Q: What is the starting design, and how does it sit on its target?

A: It is a 64-residue minibinder with two main helices, and it has no reliably predicted position on its target, the transcriptional activator HlyU from Hyphomicrobiales. All structures and binding changes here are computed, not measured.

Q: So these are the two sequences?

Target: MSFLKSLFGRKEAKPAGPAGPLKSIEYKGFTIHATPFPEGGQQQLSGVIEKEIDGEMKSHRFIRADRFPGAEEAADFAIAKARQLIDEQGERLFK

Starting binder: DFPSGLPKSTVKRMIRMKKATIAELRAKYAASGGAGFSPLDRQFLVDDIRDLAAYEAELEKLEQ

A: Yes. Each trial mutates the incumbent, meaning the best binder so far, and is compared with it.

Q: What do S38T and D48A do, in a loop and helix 2?

A: With no settled pose, neither old residue has contacts to describe. Predicted binding is stronger, and this becomes the incumbent. A pose emerges, though neither new residue steadily touches the target, so contacts don't explain the gain.

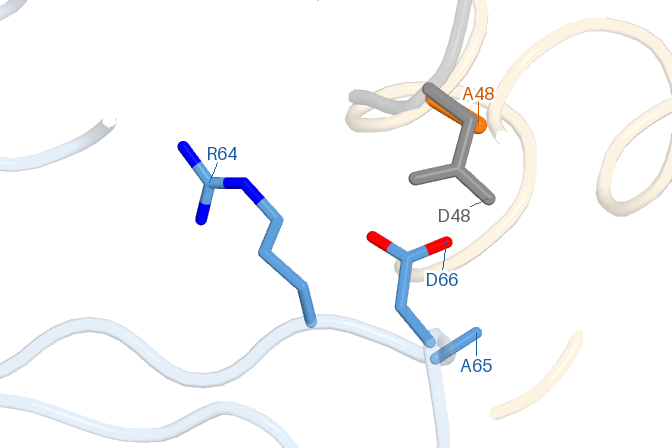
D48A near target Arg64, Ala65 and Asp66, with the old side chain gray, the new orange and the target blue. Each close-up shows one of several predicted models, with close polar atoms joined by dashes; the text goes by what most predictions agree on, which may be fewer bonds.

Q: And M17F, D47K and Y55A?

A: Met17 in helix 1 rests against target Asp66, Phe68 and Phe77. In helix 2, Asp47 pairs with target Arg64, and Tyr55 meets target Lys81 and Gln84. Predicted affinity is far lower, with no dependable pose. Lysine may repel Arg64, while alanine gives up the tyrosine's packing and hydrogen bond.

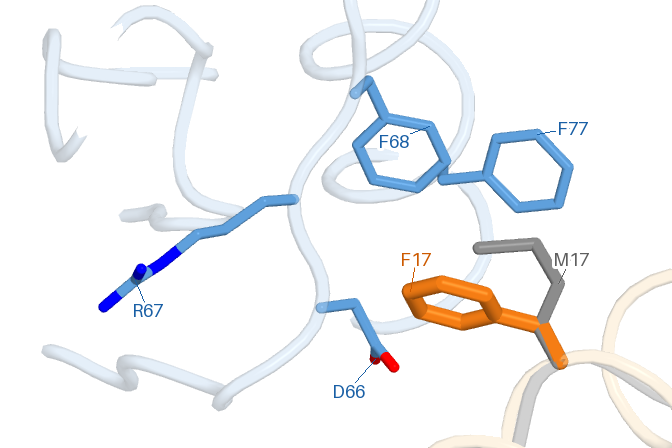
M17F overlaid on the earlier pose, with target Asp66, Arg67, Phe68 and Phe77.

Q: What about D47Q with D51E?

A: Both aspartates form salt bridges to target Arg64, and Asp51 also to target Lys81. Predicted binding is about the same, so the incumbent stays. Gln47 only grazes the target, while Glu51 keeps both bridges but nears target Asp66. One well-placed acid may suffice here.

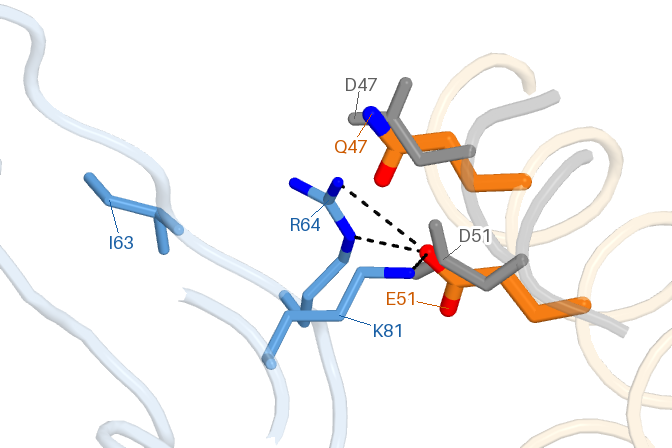
D51E and D47Q with target Ile63, Arg64 and Lys81.

Q: How do L6E and D51W fare?

A: Leu6, in the opening loop, lies against target Ala80, and Asp51 holds its two bridges. Predicted binding is much weaker, and the pose becomes uncertain. Tryptophan is bulky and uncharged, probably a poor partner for two basic residues, though L6E may contribute.

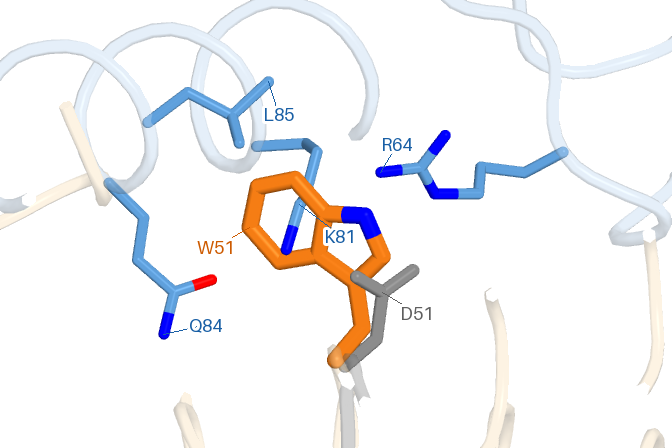
D51W overlaid on the earlier pose, with target Arg64, Lys81, Gln84 and Leu85.

Q: What happens with S4N, K18M and D51E?

A: Ser4 brushes target Tyr27 and Arg83, Lys18 pairs with target Asp66, and Asp51 with target Arg64 and Lys81. Predicted affinity falls sharply, leaving no clear pose. Glu51 was tolerated earlier, so suspicion falls on losing Lys18's bridge, or on S4N.

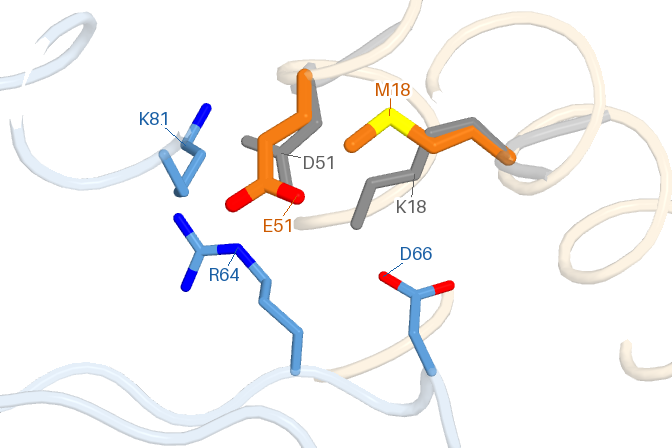
D51E and K18M overlaid on the earlier pose, with target Arg64, Asp66 and Lys81.

Q: And F2N, M14F and F44D?

A: Phe2 skims target Arg83, Met14 contacts target Phe77 and Ala80, and Phe44 covers target Ile63, Arg64 and Ala65. Far weaker binding is predicted, without a reliable pose. Aspartate presumably cannot replace Phe44's broad nonpolar surface, and a rigid ring may crowd position 14.

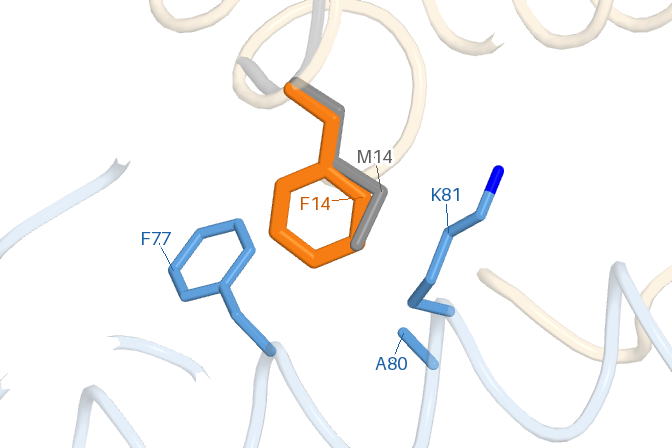
M14F overlaid on the earlier pose, with target Phe77, Ala80 and Lys81.

Q: What of M17K, F44M and D51Q?

A: Met17 sits by target Phe68 and Phe77, Phe44 over target Ile63 to Ala65, and Asp51 between the target's two basic residues. Predicted affinity is much lower, and the placement is unresolved. Adding charge to an aromatic patch and removing it from a salt bridge could both hurt.

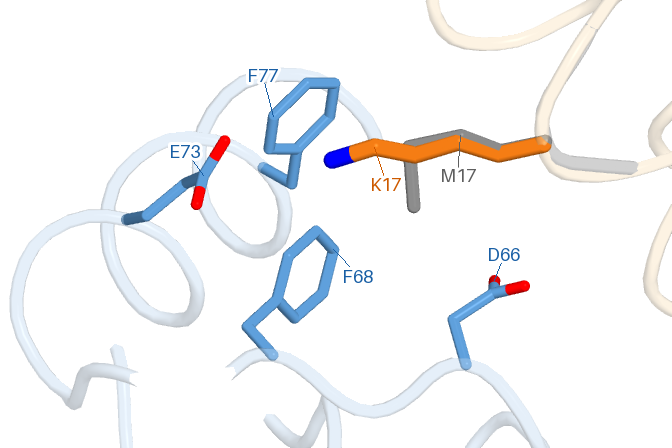
M17K overlaid on the earlier pose, with target Asp66, Phe68, Glu73 and Phe77.

Q: How about F2L and A54I?

A: Phe2 hardly reaches target Arg83, and Ala54 has a backbone hydrogen bond with target Gln84. Predicted binding is essentially unchanged, and neither mutation is kept. Leu2 makes no lasting contact. Ile54 leans on Gln84, but contacts lost at binder Met17, Thr21 and Asp51 may offset that.

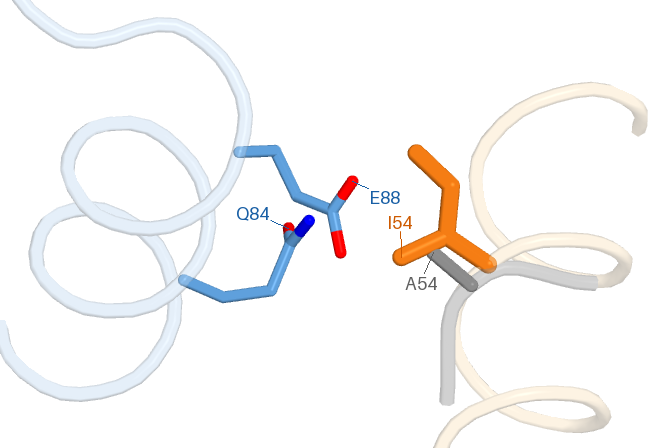
A54I with target Gln84 and Glu88.

Q: What do K8I, L40V and E58R do?

A: None of the old residues steadily touches the target. Predicted binding is far stronger, and all three enter the incumbent. Arg58, in helix 2, hydrogen-bonds to target Gln84 and forms a salt bridge with target Asp87, which glutamate would tend to repel. That is the likeliest explanation, since Ile8 and Val40 stay off the interface, but it is not isolated.

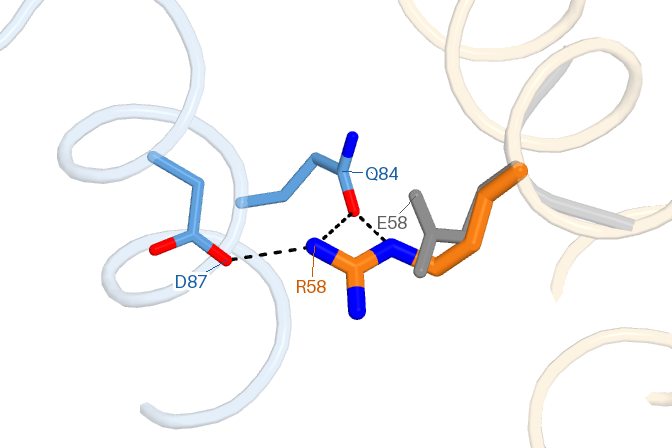
E58R with target Gln84 and Asp87.

Q: And R13V, M14Y and T21K, all in helix 1?

A: Arg13 pairs with target Glu73 and joins Met14 on target Phe77, while Thr21 hydrogen-bonds to target Asp66. Predicted affinity drops steeply, with no trustworthy pose. Valine cannot keep the bridge, and the larger residues at 14 and 21 may fit badly.

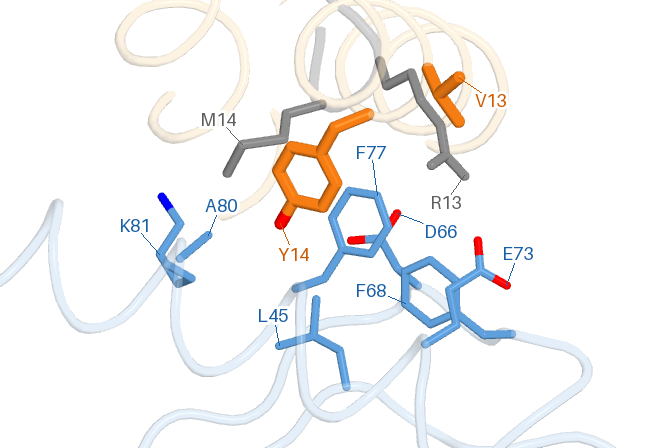
M14Y and R13V with target Leu45, Asp66, Phe68, Glu73, Phe77, Ala80 and Lys81.

Q: What about R13Q and D51M?

A: Arg13 bridges to target Glu73, and Asp51 to target Arg64 and Lys81. The prediction is much weaker binding and no settled pose. Both replacements are neutral, so lost charge pairing is a plausible cause.

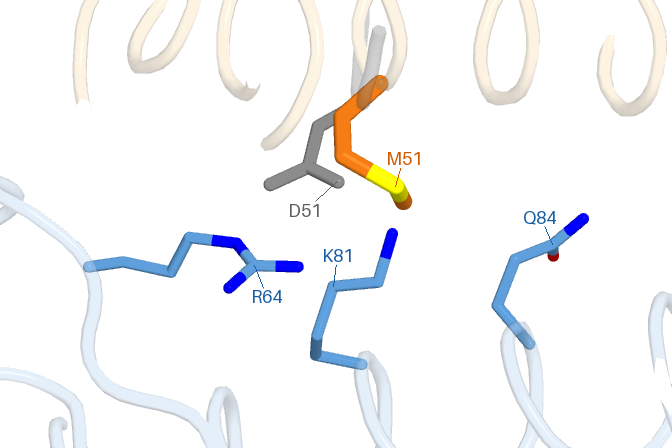
D51M overlaid on the earlier pose, with target Arg64, Lys81 and Gln84.

Q: How do P7S, E24K and Q43E fare?

A: These positions have no regular target contact. Predicted affinity is higher, making this the incumbent. The new residues also stay clear, but binder Leu6 gains target Arg83 and Gln84, and binder Met17 gains target Leu45. Removing proline might let the loop settle closer, though the cause is uncertain.

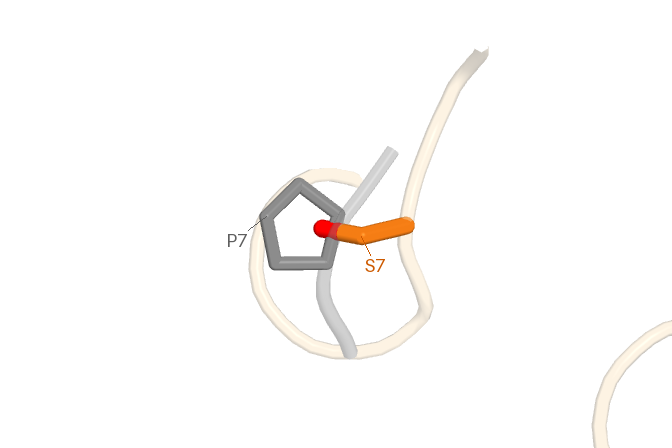
P7S, with no target residue close enough to draw.

Q: And L6M, F44M and D47N?

A: Leu6 now touches target Ala80, Arg83 and Gln84, Phe44 covers target Ile63 to Ala65, and Asp47 pairs with target Arg64. Predicted binding weakens greatly, and the pose is in doubt. A neutral residue at 47 was tolerated before, alongside Glu51, so the flexible methionines may be poor substitutes in shape.

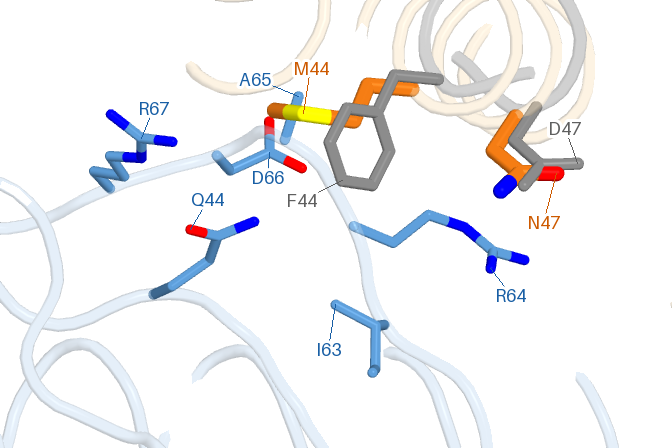
F44M and D47N overlaid on the earlier pose, with target Gln44 and Ile63 through Arg67.

Q: What happens with F2L, L6E and R58N?

A: Phe2 contacts target Asp76 and Arg83, Leu6 target Ala80, Arg83 and Gln84, and Arg58 pairs with target Asp87. Predicted affinity is lower. Leu2 just grazes Asp87, and Asn58 has no steady partner. Glu6 gains a bridge to Arg83, apparently too little to repay the lost packing and Arg58's bridge.

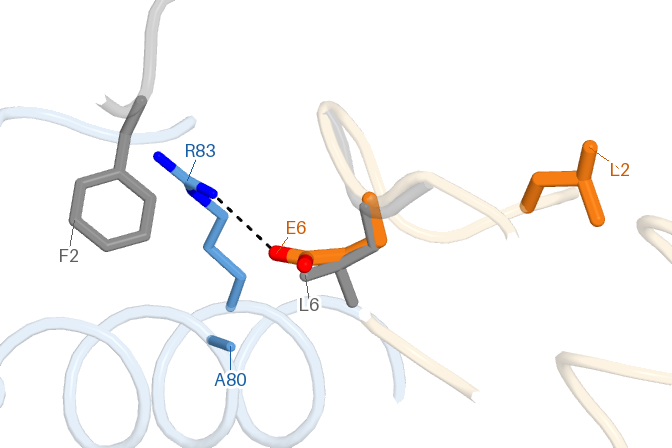
F2L and L6E with target Ala80 and Arg83, the old binder overlaid on the new pose.

Q: What of K18I, F44P and D51N?

A: Lys18 pairs with target Asp66, Phe44 lies across target Ile63 to Ala65, and Asp51 bridges target Arg64 and Lys81. Predicted binding is far weaker, with no dependable placement. Two charges disappear, and proline may also distort helix 2.

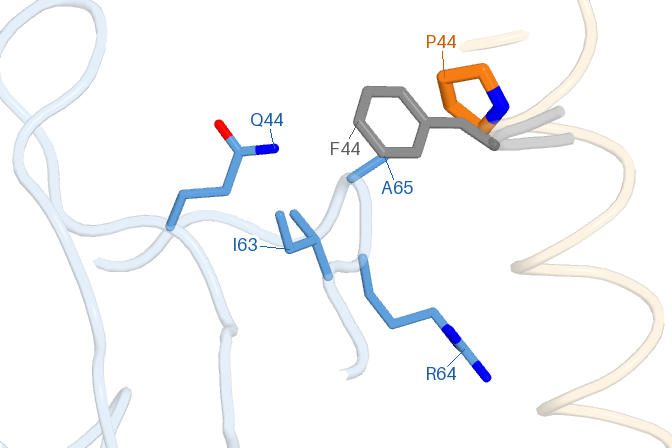
F44P overlaid on the earlier pose, with target Gln44, Ile63, Arg64 and Ala65.

Q: And F2M, R13K and K18R?

A: Phe2 meets target Asp76 and Arg83, Arg13 rests on target Phe77, and Lys18 pairs with target Asp66, close to target Arg64. Much lower affinity is predicted, and no pose is clear. Every charge is preserved, so side-chain shape may matter too, but the contacts single out no cause.

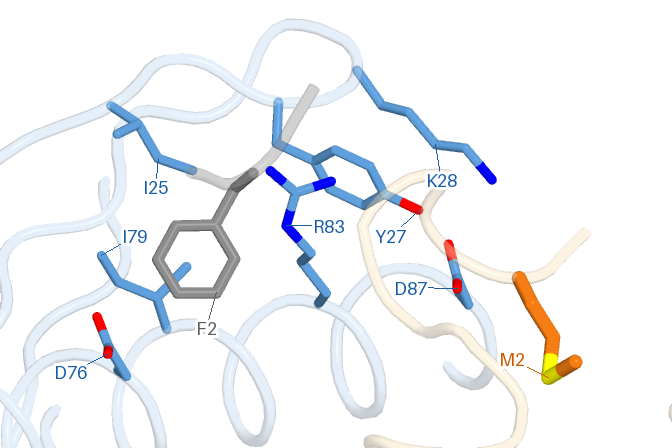
F2M overlaid on the earlier pose, with target Ile25, Tyr27, Lys28, Asp76, Ile79, Arg83 and Asp87.

Q: How about L6G, M14F and K18D?

A: Leu6 and Met14 share target Ala80, Met14 also touches target Phe77, and Lys18 pairs with target Asp66. Predicted binding is much weaker. The pose shifts: Gly6 loses contact, Phe14 trades Phe77 for target Lys81 and Gln84, and Asp18 bridges target Arg64 and Lys81. Binder Thr21 loses its hold on Asp66. The new contacts apparently cannot replace the old fit.

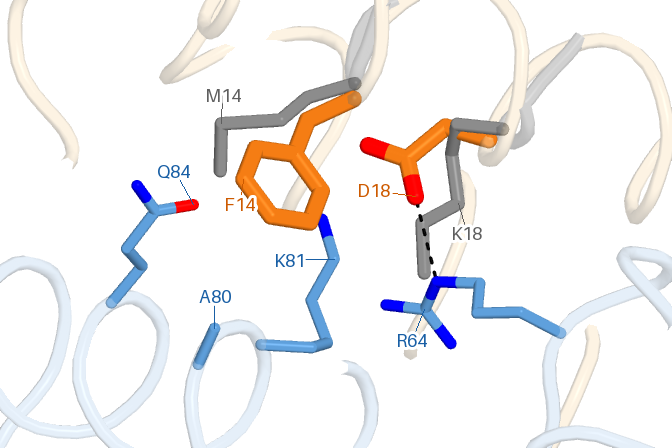
M14F and K18D with target Arg64, Ala80, Lys81 and Gln84, the old binder overlaid on the new pose.

Q: Which design is best overall?

A: The one carrying P7S, K8I, E24K, S38T, L40V, Q43E, D48A and E58R. Its predicted binding is far stronger than the start's, and its modelled interface is confident.

Final binder: DFPSGLSISTVKRMIRMKKATIAKLRAKYAASGGAGFTPVDREFLVDAIRDLAAYEARLEKLEQ

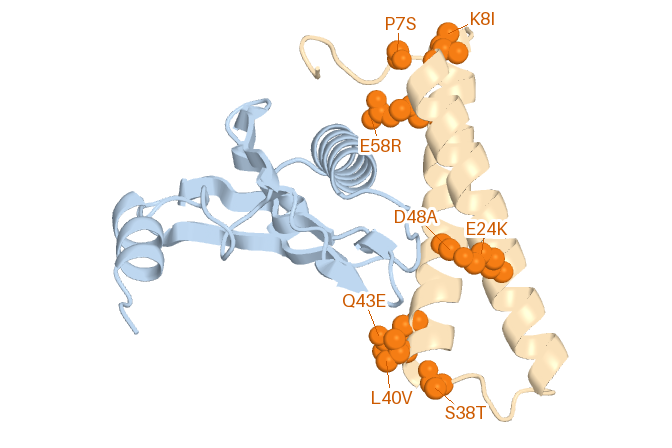
The final complex, target pale blue and binder pale orange, with side chains that differ from the start as orange spheres.

Q: What does this target want from a binder?

A: The predictions favor nonpolar packing at four binder positions: Leu6 by target Ala80, Met14 and Met17 around target Phe77, and Phe44 across target Ile63 to Ala65. Binder Phe2, Arg13 and Tyr55 extend that surface.

They also favor matched charges: an acid at binder position 51 for target Arg64 and Lys81, supported by the more replaceable Asp47; Lys18 for target Asp66, helped by Thr21's hydrogen bond; and Arg58 for target Asp87.

They disfavor neutralizing position 51, replacing Lys18 or Phe44, putting aromatic rings at 14, and adding charge at 6 or 17. Because mutations came in groups, each preference is an inference.